Scientist: The target is a peptidase S1 from Alphaproteobacteria: MACPDYRLYGTEYSFSGQQAYQAIGFPVAAGGSSRLSSCGIRFLSDTGDGYVTQAPDFTFTINKLSGYQLEFRVESECDAVLVINTGDANWYYDDDDAGNIDPQIRLTRPSEGIYDVWIGTYDGKTCSARLIVETF

The starting nanobody is: QVQLQESGGGLVQPGGSLRLSCTASESPYRIAFMGWYRQISGKERELVARISSNGIFIDYSDSVKGRFTITRDNTKNTVYLQMNSLKRGDTAVYYCNALIIVGRGLEDIWGQGTQVTVSS

Here is the predicted structure of the unmutated complex.
């Protein structure tokens, strides 16, 4: 209803860790009306607020991740926020508070499976953004 | 739950062509990739080709690039492997594979295997 729900599907893509080694970019409209602080989500990373949609913007299926780190980052001109629910059903958050550093989440031992990704905004306005998915 | 129906193998001369097909049964599980692995006698099963559900991401083994083409019929959960310029070294049992999504994880589903023999 008013909270992000990883059981809903975003736009679906499937790829391997090796395919993301070349970095894959996805255009997206950052935003939404679901306020994170109202949702009782426990993030394993940084914590904070922002507005996302209820459904993810993307639902990725990623396999062959052994030996890779997996990074999600957002390029935008606005105060974007990045939320991920991983294959282990863990929540991660980042924003761009740290002095012009776009939101970025890097997983050092990523599990194979589903990654639901929301790209939102801190103030609830909509802005154009680009999600980058890359393995190292 | 997901069942794979394979067809198209057989005997062919070197330089010839075959087309394999594989159809996944309807099921509530979503499919991330479909494709083909093969097992050459005396060797481990190896990827031949696979294609993501939306067709954007395709993998080929180096040994078949330029000779084999995988395609997907989005309306039928069916993939096809067009095998051209077949060589004696392509003789193997070819297994259809589907990587399905179960919960937040992934499971491999395998077909029964189809013999392809390249021989004069």
């Amino acid at each position: 209803m008013a909270c992000p729900d990883y059981r809903l599907y975003g736009t679906e893509y499937s790829f391997s860790g090796q395919q993301a080694y070349q970095a894959i970019g996805f255009p997206v409209a950052a935003g939404g009306s679901s306020r994170l602080s109202s949702c009782g989500i426990r993030f394993l990373s940084d914590t904070g607020d922002g507005y996302v949609t209820q459904a993810p913007d993307f639902t990725f299926t990623i396999n062959k991740l052994s030996g890779y780190q997996l990074e999600f980052r957002v390029e935008s001109e606005c105060d974007a926020v990045l939320v991920i629910n991983t294959g282990d059903a863990n929540w991660y958050y980042d924003d761009d508070d740290a002095g012009n550093i776009d939101p970025q989440i890097r997983l050092t031992r990523p599990s194979e499976g589903i990654y639901d990704v929301w790209i939102g905004t801190y103030d609830g306005k909509t802005c154009s953004a680009r999600l980058i998915v890359e393995t190292f | 739950q997901v069942q794979l129906q394979e067809s198209g193998g057989g005997l062919v001369q070197p330089g010839g062509s075959l087309r394999l097909s594989c159809t996944a049964s309807e099921s509530p599980y979503r499919i991330a990739f479909m494709g083909w692995y093969r097992q050459i006698s005396g060797k481990e099963r190896e990827l031949v080709a696979r294609i993501s559900s939306n067709g954007i991401f395709i993998d080929y083994s180096d040994s078949v690039k330029g000779r084999f083409t995988i395609t997907r019929d989005n309306t039928k959960n069916t993939v096809y492997l067009q095998m051209n310029s077949l060589k004696r070294g392509d003789t193997a049992v070819y297994y259809c594979n589907a990587l399905i999504i179960v919960g937040r994880g992934l499971e491999d589903i395998w077909g029964q295997g189809t013999q392809v023999t390249v021989s004069s």

With each chain numbered sequentially, where do they meet?

Colleague: Mostly on the target's strands. The binder's CDR1 and CDR2 lie along target Y9 to Q19 and reach T61 and N63, while CDR3 extends toward target N85 to G87 and G113 to D116. Every structure and binding outcome here is computed, not measured.

Scientist: Take R50->Q in CDR2. The arginine hydrogen-bonds to target N63 and sits near K64.

Colleague: Predicted binding is stronger, making this mutant the incumbent. Q50 keeps the N63 bond, and binder Y37 and D59 gain bonds to target K64 and S16. Removing a positive charge beside the lysine probably relieves repulsion.

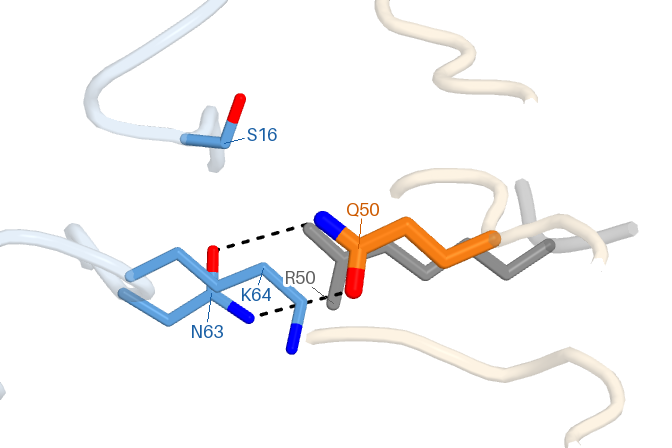
R50->Q near target S16, N63 and K64, with the old side chain gray, the new one orange and target residues blue. Only one of the repeated predictions is pictured each time, with dashes for its possible hydrogen bonds; only those that persist from model to model count as bonds in the text.

Scientist: What about D59->E in CDR2, which bonds to target S16?

Colleague: It is predicted to be harmless but no help, so D59 stays. The longer acid makes the same bond.

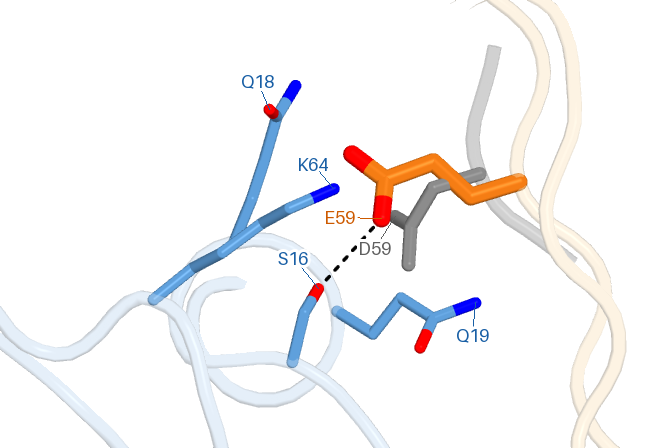
D59->E near target S16, Q19 and K64.

Scientist: And R104->E in CDR3? The arginine forms a salt bridge with target D116, rests against Y6, G87 and I114, and hydrogen-bonds to Y6, N85, T86 and I114.

Colleague: The modelled interaction gets far weaker, with no reliable placement of the binder. An acid would likely repel D116 and cannot donate hydrogen bonds as arginine does.

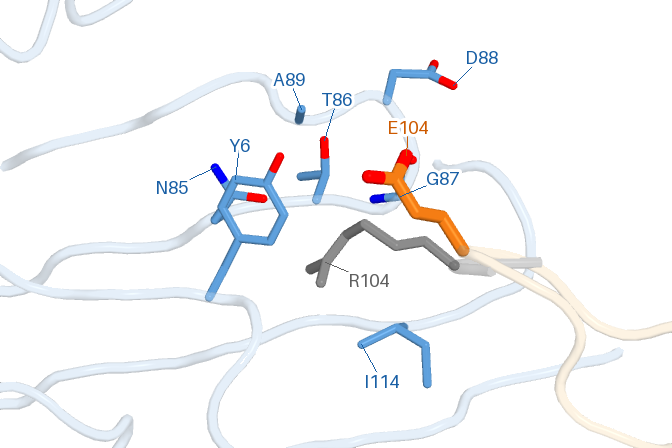
R104->E, laid onto the incumbent's pose, near target Y6, N85, T86 and I114.

Scientist: F57 in CDR2 lies against target F15, Q19 and I24. What does F57->Q do?

Colleague: This mutant is predicted to bind much worse, and its docking is uncertain. A polar amide is probably a poor replacement for a ring on that largely hydrophobic patch.

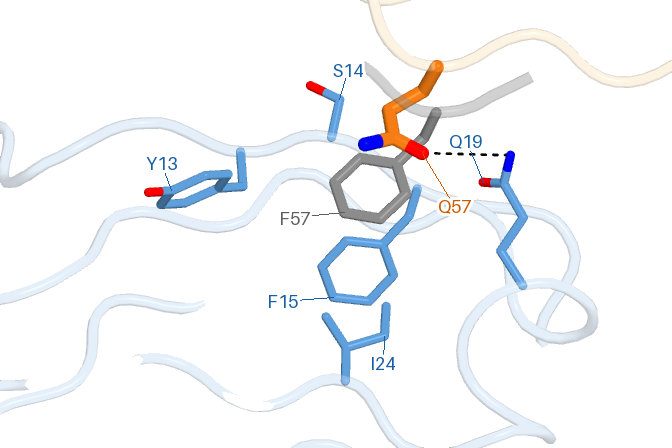
F57->Q near target F15, Q19 and I24.

Scientist: How about I101->P with G105->N in CDR3? I101 touches target T61 and I114; G105 has no consistent contact.

Colleague: The pair is predicted to diminish binding. P101 touches only I114, N105 finds no steady partner, and binder R104 loses its backbone pairing with I114. Either substitution could be reshaping the loop.

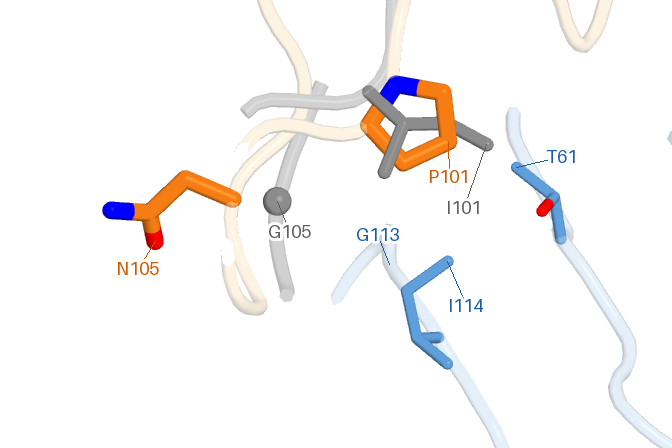
I101->P and G105->N near target T61, G113 and I114.

Scientist: S52 in CDR2 rests on target S14. What happens with S52->D?

Colleague: Predicted binding is weaker. D52 still touches S14, and binder N54 regains a bond to the target's E12 backbone, so the contacts don't explain the decline.

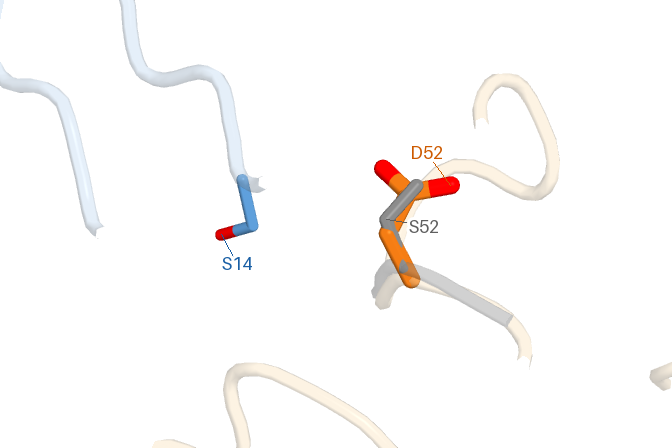
S52->D beside target S14.

Scientist: And F33->D in CDR1, where the ring contacts target S14, F15 and N63?

Colleague: The modelled interaction gets stronger, and this becomes the incumbent. D33 hydrogen-bonds to S14 and N63, while binder S53 gains bonds to S14 and Q50 to target K64. These polar neighbours seem to prefer a hydrogen-bond acceptor to a ring.

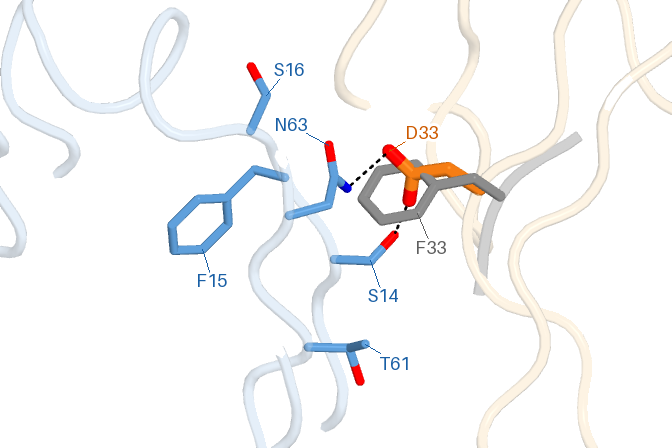
F33->D near target S14, F15 and N63.

Scientist: What of L99->R with L106->P in CDR3? Both leucines touch target N63, and L106 also meets T61 and G113.

Colleague: Together they are predicted to be very harmful, leaving no dependable binding geometry. Arginine might repel target K64, or proline might distort the loop; their effects can't be separated.

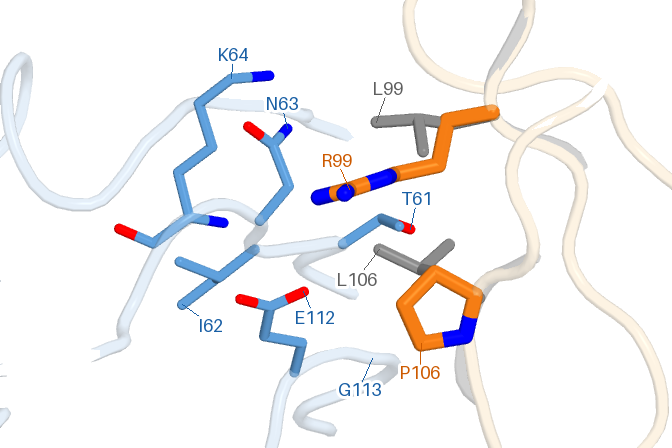
L99->R and L106->P, laid onto the incumbent's pose, near target T61, N63, K64 and G113.

Scientist: Suppose S52->D goes into the current incumbent, where the serine only grazes target S14.

Colleague: Here it is predicted to bind far worse. D52 presses on S14, and binder S53 loses its bonds there. The acid may crowd that network and repel binder D33, which could explain the larger penalty.

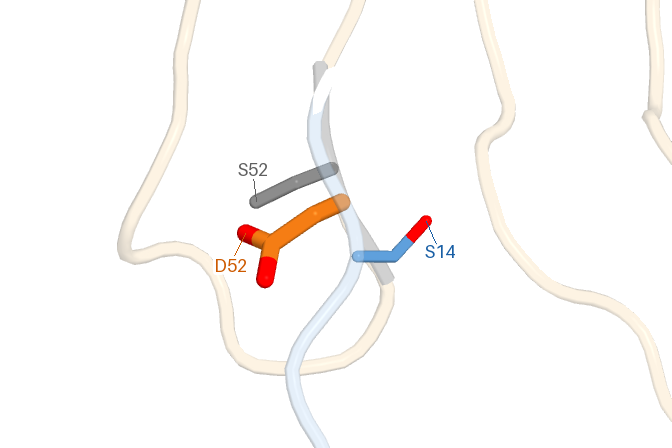
S52->D next to target S14.

Scientist: And R104->D, replacing the arginine that bridges to target D116 and bonds to N85 and T86?

Colleague: Predicted binding is much weaker. D104 keeps the backbone pairing with target I114 and touches G87, but loses the bridge and sits near acidic D88. As with glutamate, the charge seems mismatched.

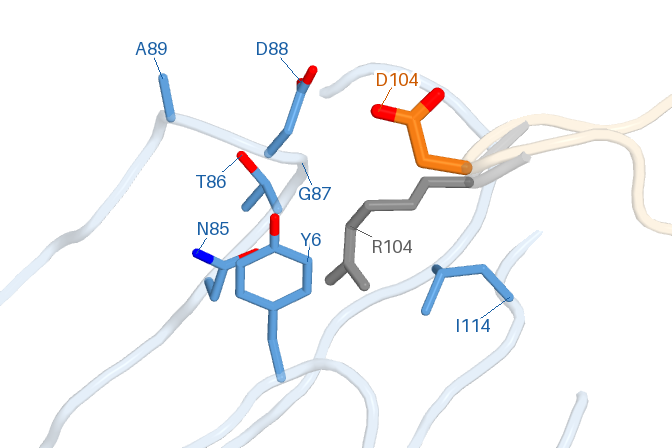
R104->D near target N85, G87, D88 and I114.

Scientist: A32 in CDR1 sits against target T61. How does A32->N fare?

Colleague: The substitution is predicted to be harmful. N32 still touches T61, but binder I101 no longer does, suggesting that the larger side chain gets in its way.

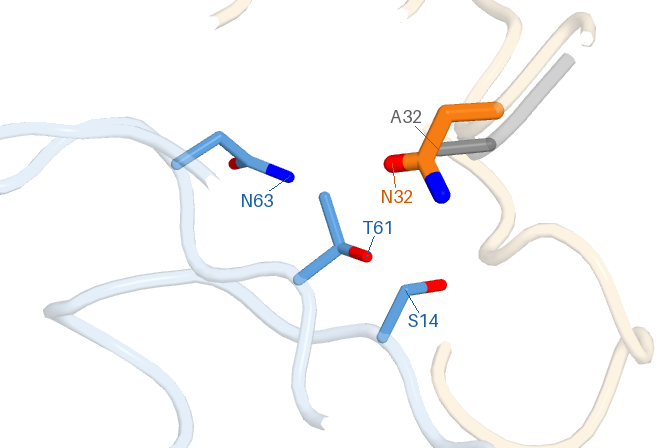
A32->N near target S14, T61 and N63.

Scientist: Q50 now bonds to target N63 and K64. What about Q50->H?

Colleague: The modelled interaction gets weaker. H50 loses both bonds and merely brushes target Q19 and N63. Removing arginine's charge seems insufficient without glutamine's reach and flexibility.

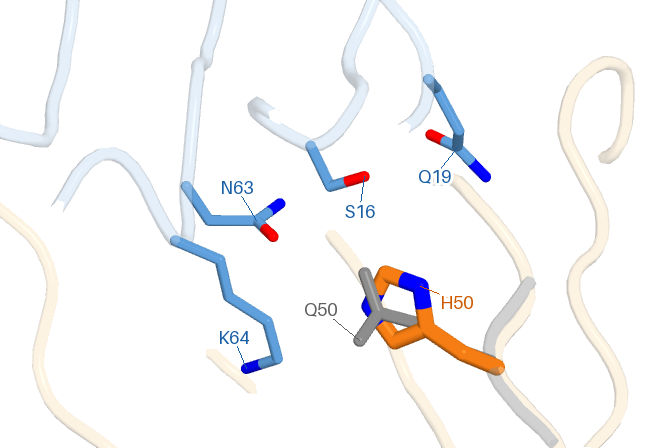
Q50->H near target Q19, N63 and K64.

Scientist: Consider G103->L with R104->Y in CDR3. The glycine skims target I114, beside the arginine's bonds to N85, T86 and D116.

Colleague: That mutant is predicted to bind much worse and has no trustworthy pose. Tyrosine cannot form the salt bridge, though replacing the flexible glycine may also contribute.

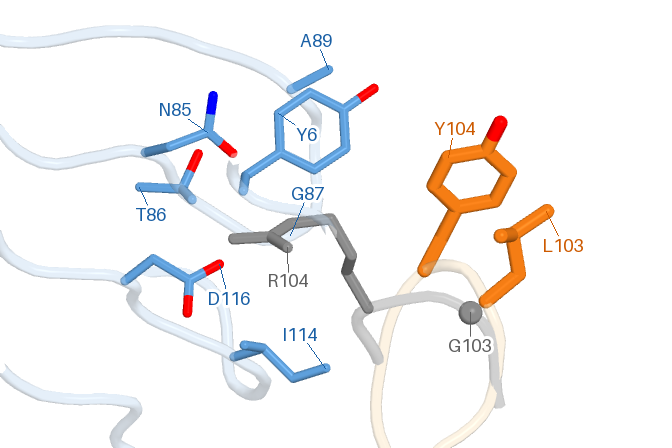
G103->L and R104->Y near target N85, T86, I114 and D116.

Scientist: And I58->R in CDR2, which has only slight contact with target Q19?

Colleague: Predicted binding is essentially unchanged, so I58 remains. Arginine is just as marginal against Q19, suggesting this side chain contributes little.

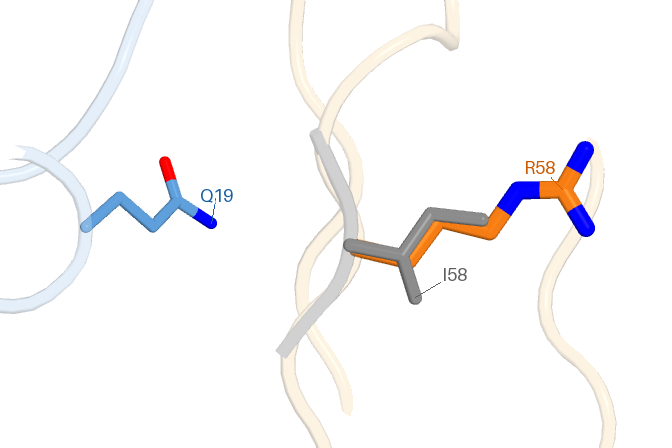
I58->R beside target Q19.

Scientist: What does L106->S do? The leucine covers target T61, N63 and G113.

Colleague: It is predicted to diminish binding sharply, and the binder's position becomes uncertain. Serine is probably too small and polar to cover that surface.

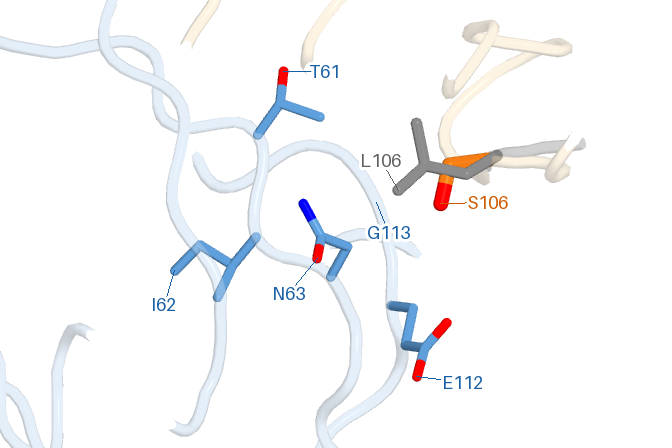
L106->S near target T61, N63 and G113.

Scientist: How about G105->K with L106->I? The glycine brushes target E112 and G113, while the leucine lies on T61, N63 and G113.

Colleague: The pair is predicted to boost binding, and both pass into the new incumbent. K105 forms a salt bridge with target D88, and I106 nestles against N63, E112 and G113. Complementary charge and retained hydrophobic bulk are plausible reasons, but neither substitution can be credited alone.

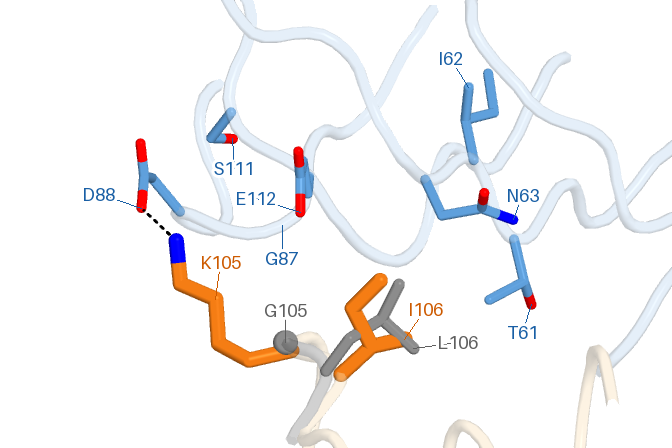
G105->K and L106->I near target N63, D88 and E112.

Scientist: And R30->V in CDR1 with I106->T? R30 lies on and bonds to target Y9 and forms a salt bridge with E12; I106 touches N63, E112 and G113.

Colleague: The modelled interaction gets far weaker, with no convincing arrangement of the complex. Valine cannot make the salt bridge, and threonine is smaller and more polar than isoleucine. Either or both could be responsible.

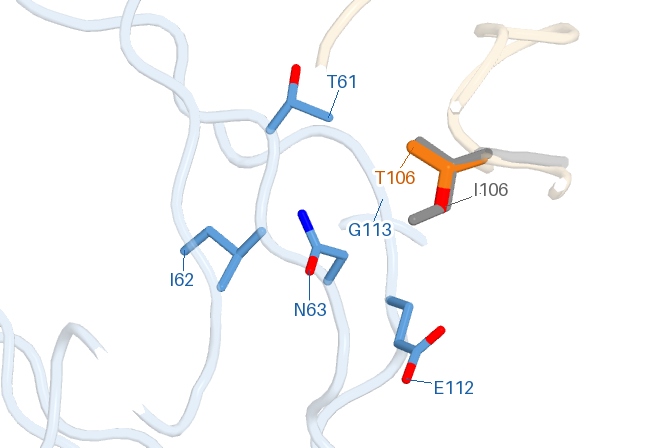
I106->T near target N63, E112 and G113.

Scientist: Which design comes out best overall?

Colleague: The one carrying F33->D, R50->Q, G105->K and L106->I. It has a confidently modelled interface and is predicted to bind far better than the start: QVQLQESGGGLVQPGGSLRLSCTASESPYRIADMGWYRQISGKERELVAQISSNGIFIDYSDSVKGRFTITRDNTKNTVYLQMNSLKRGDTAVYYCNALIIVGRKIEDIWGQGTQVTVSS

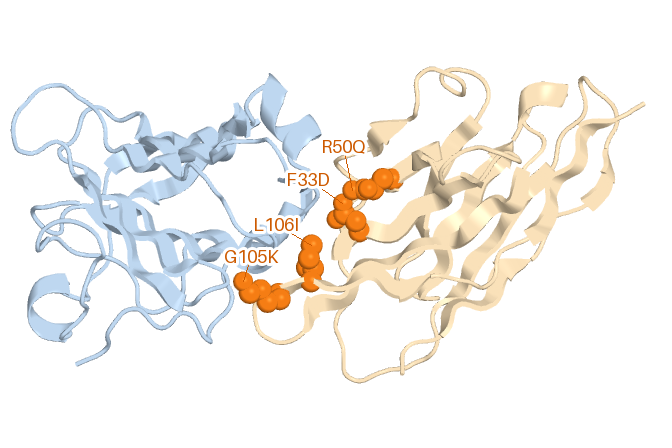
The final complex, with the target pale blue, the binder pale orange and side chains that differ from the start as orange spheres.

Scientist: So what does this target want from a binder?

Colleague: The predictions favor positive charges facing its acids, above all binder R104 reaching target D116 and bonding around N85. Binder R30 and K105 pair with target E12 and D88, though neither is varied alone. Hydrophobic side chains suit the packing sites: binder F57 on target F15 and I24, and leucine or isoleucine at 106 by target G113, with L99 and I101 adding cover. Between them, target S14, N63 and K64 favor hydrogen-bond partners such as binder D33, Q50 and S53.

They also favor keeping binder A32 and S52 small, while 58 and 59 tolerate some change. The things to avoid are acids at binder 52 or 104, arginine or histidine at 50, and polar replacements at 57 or 106.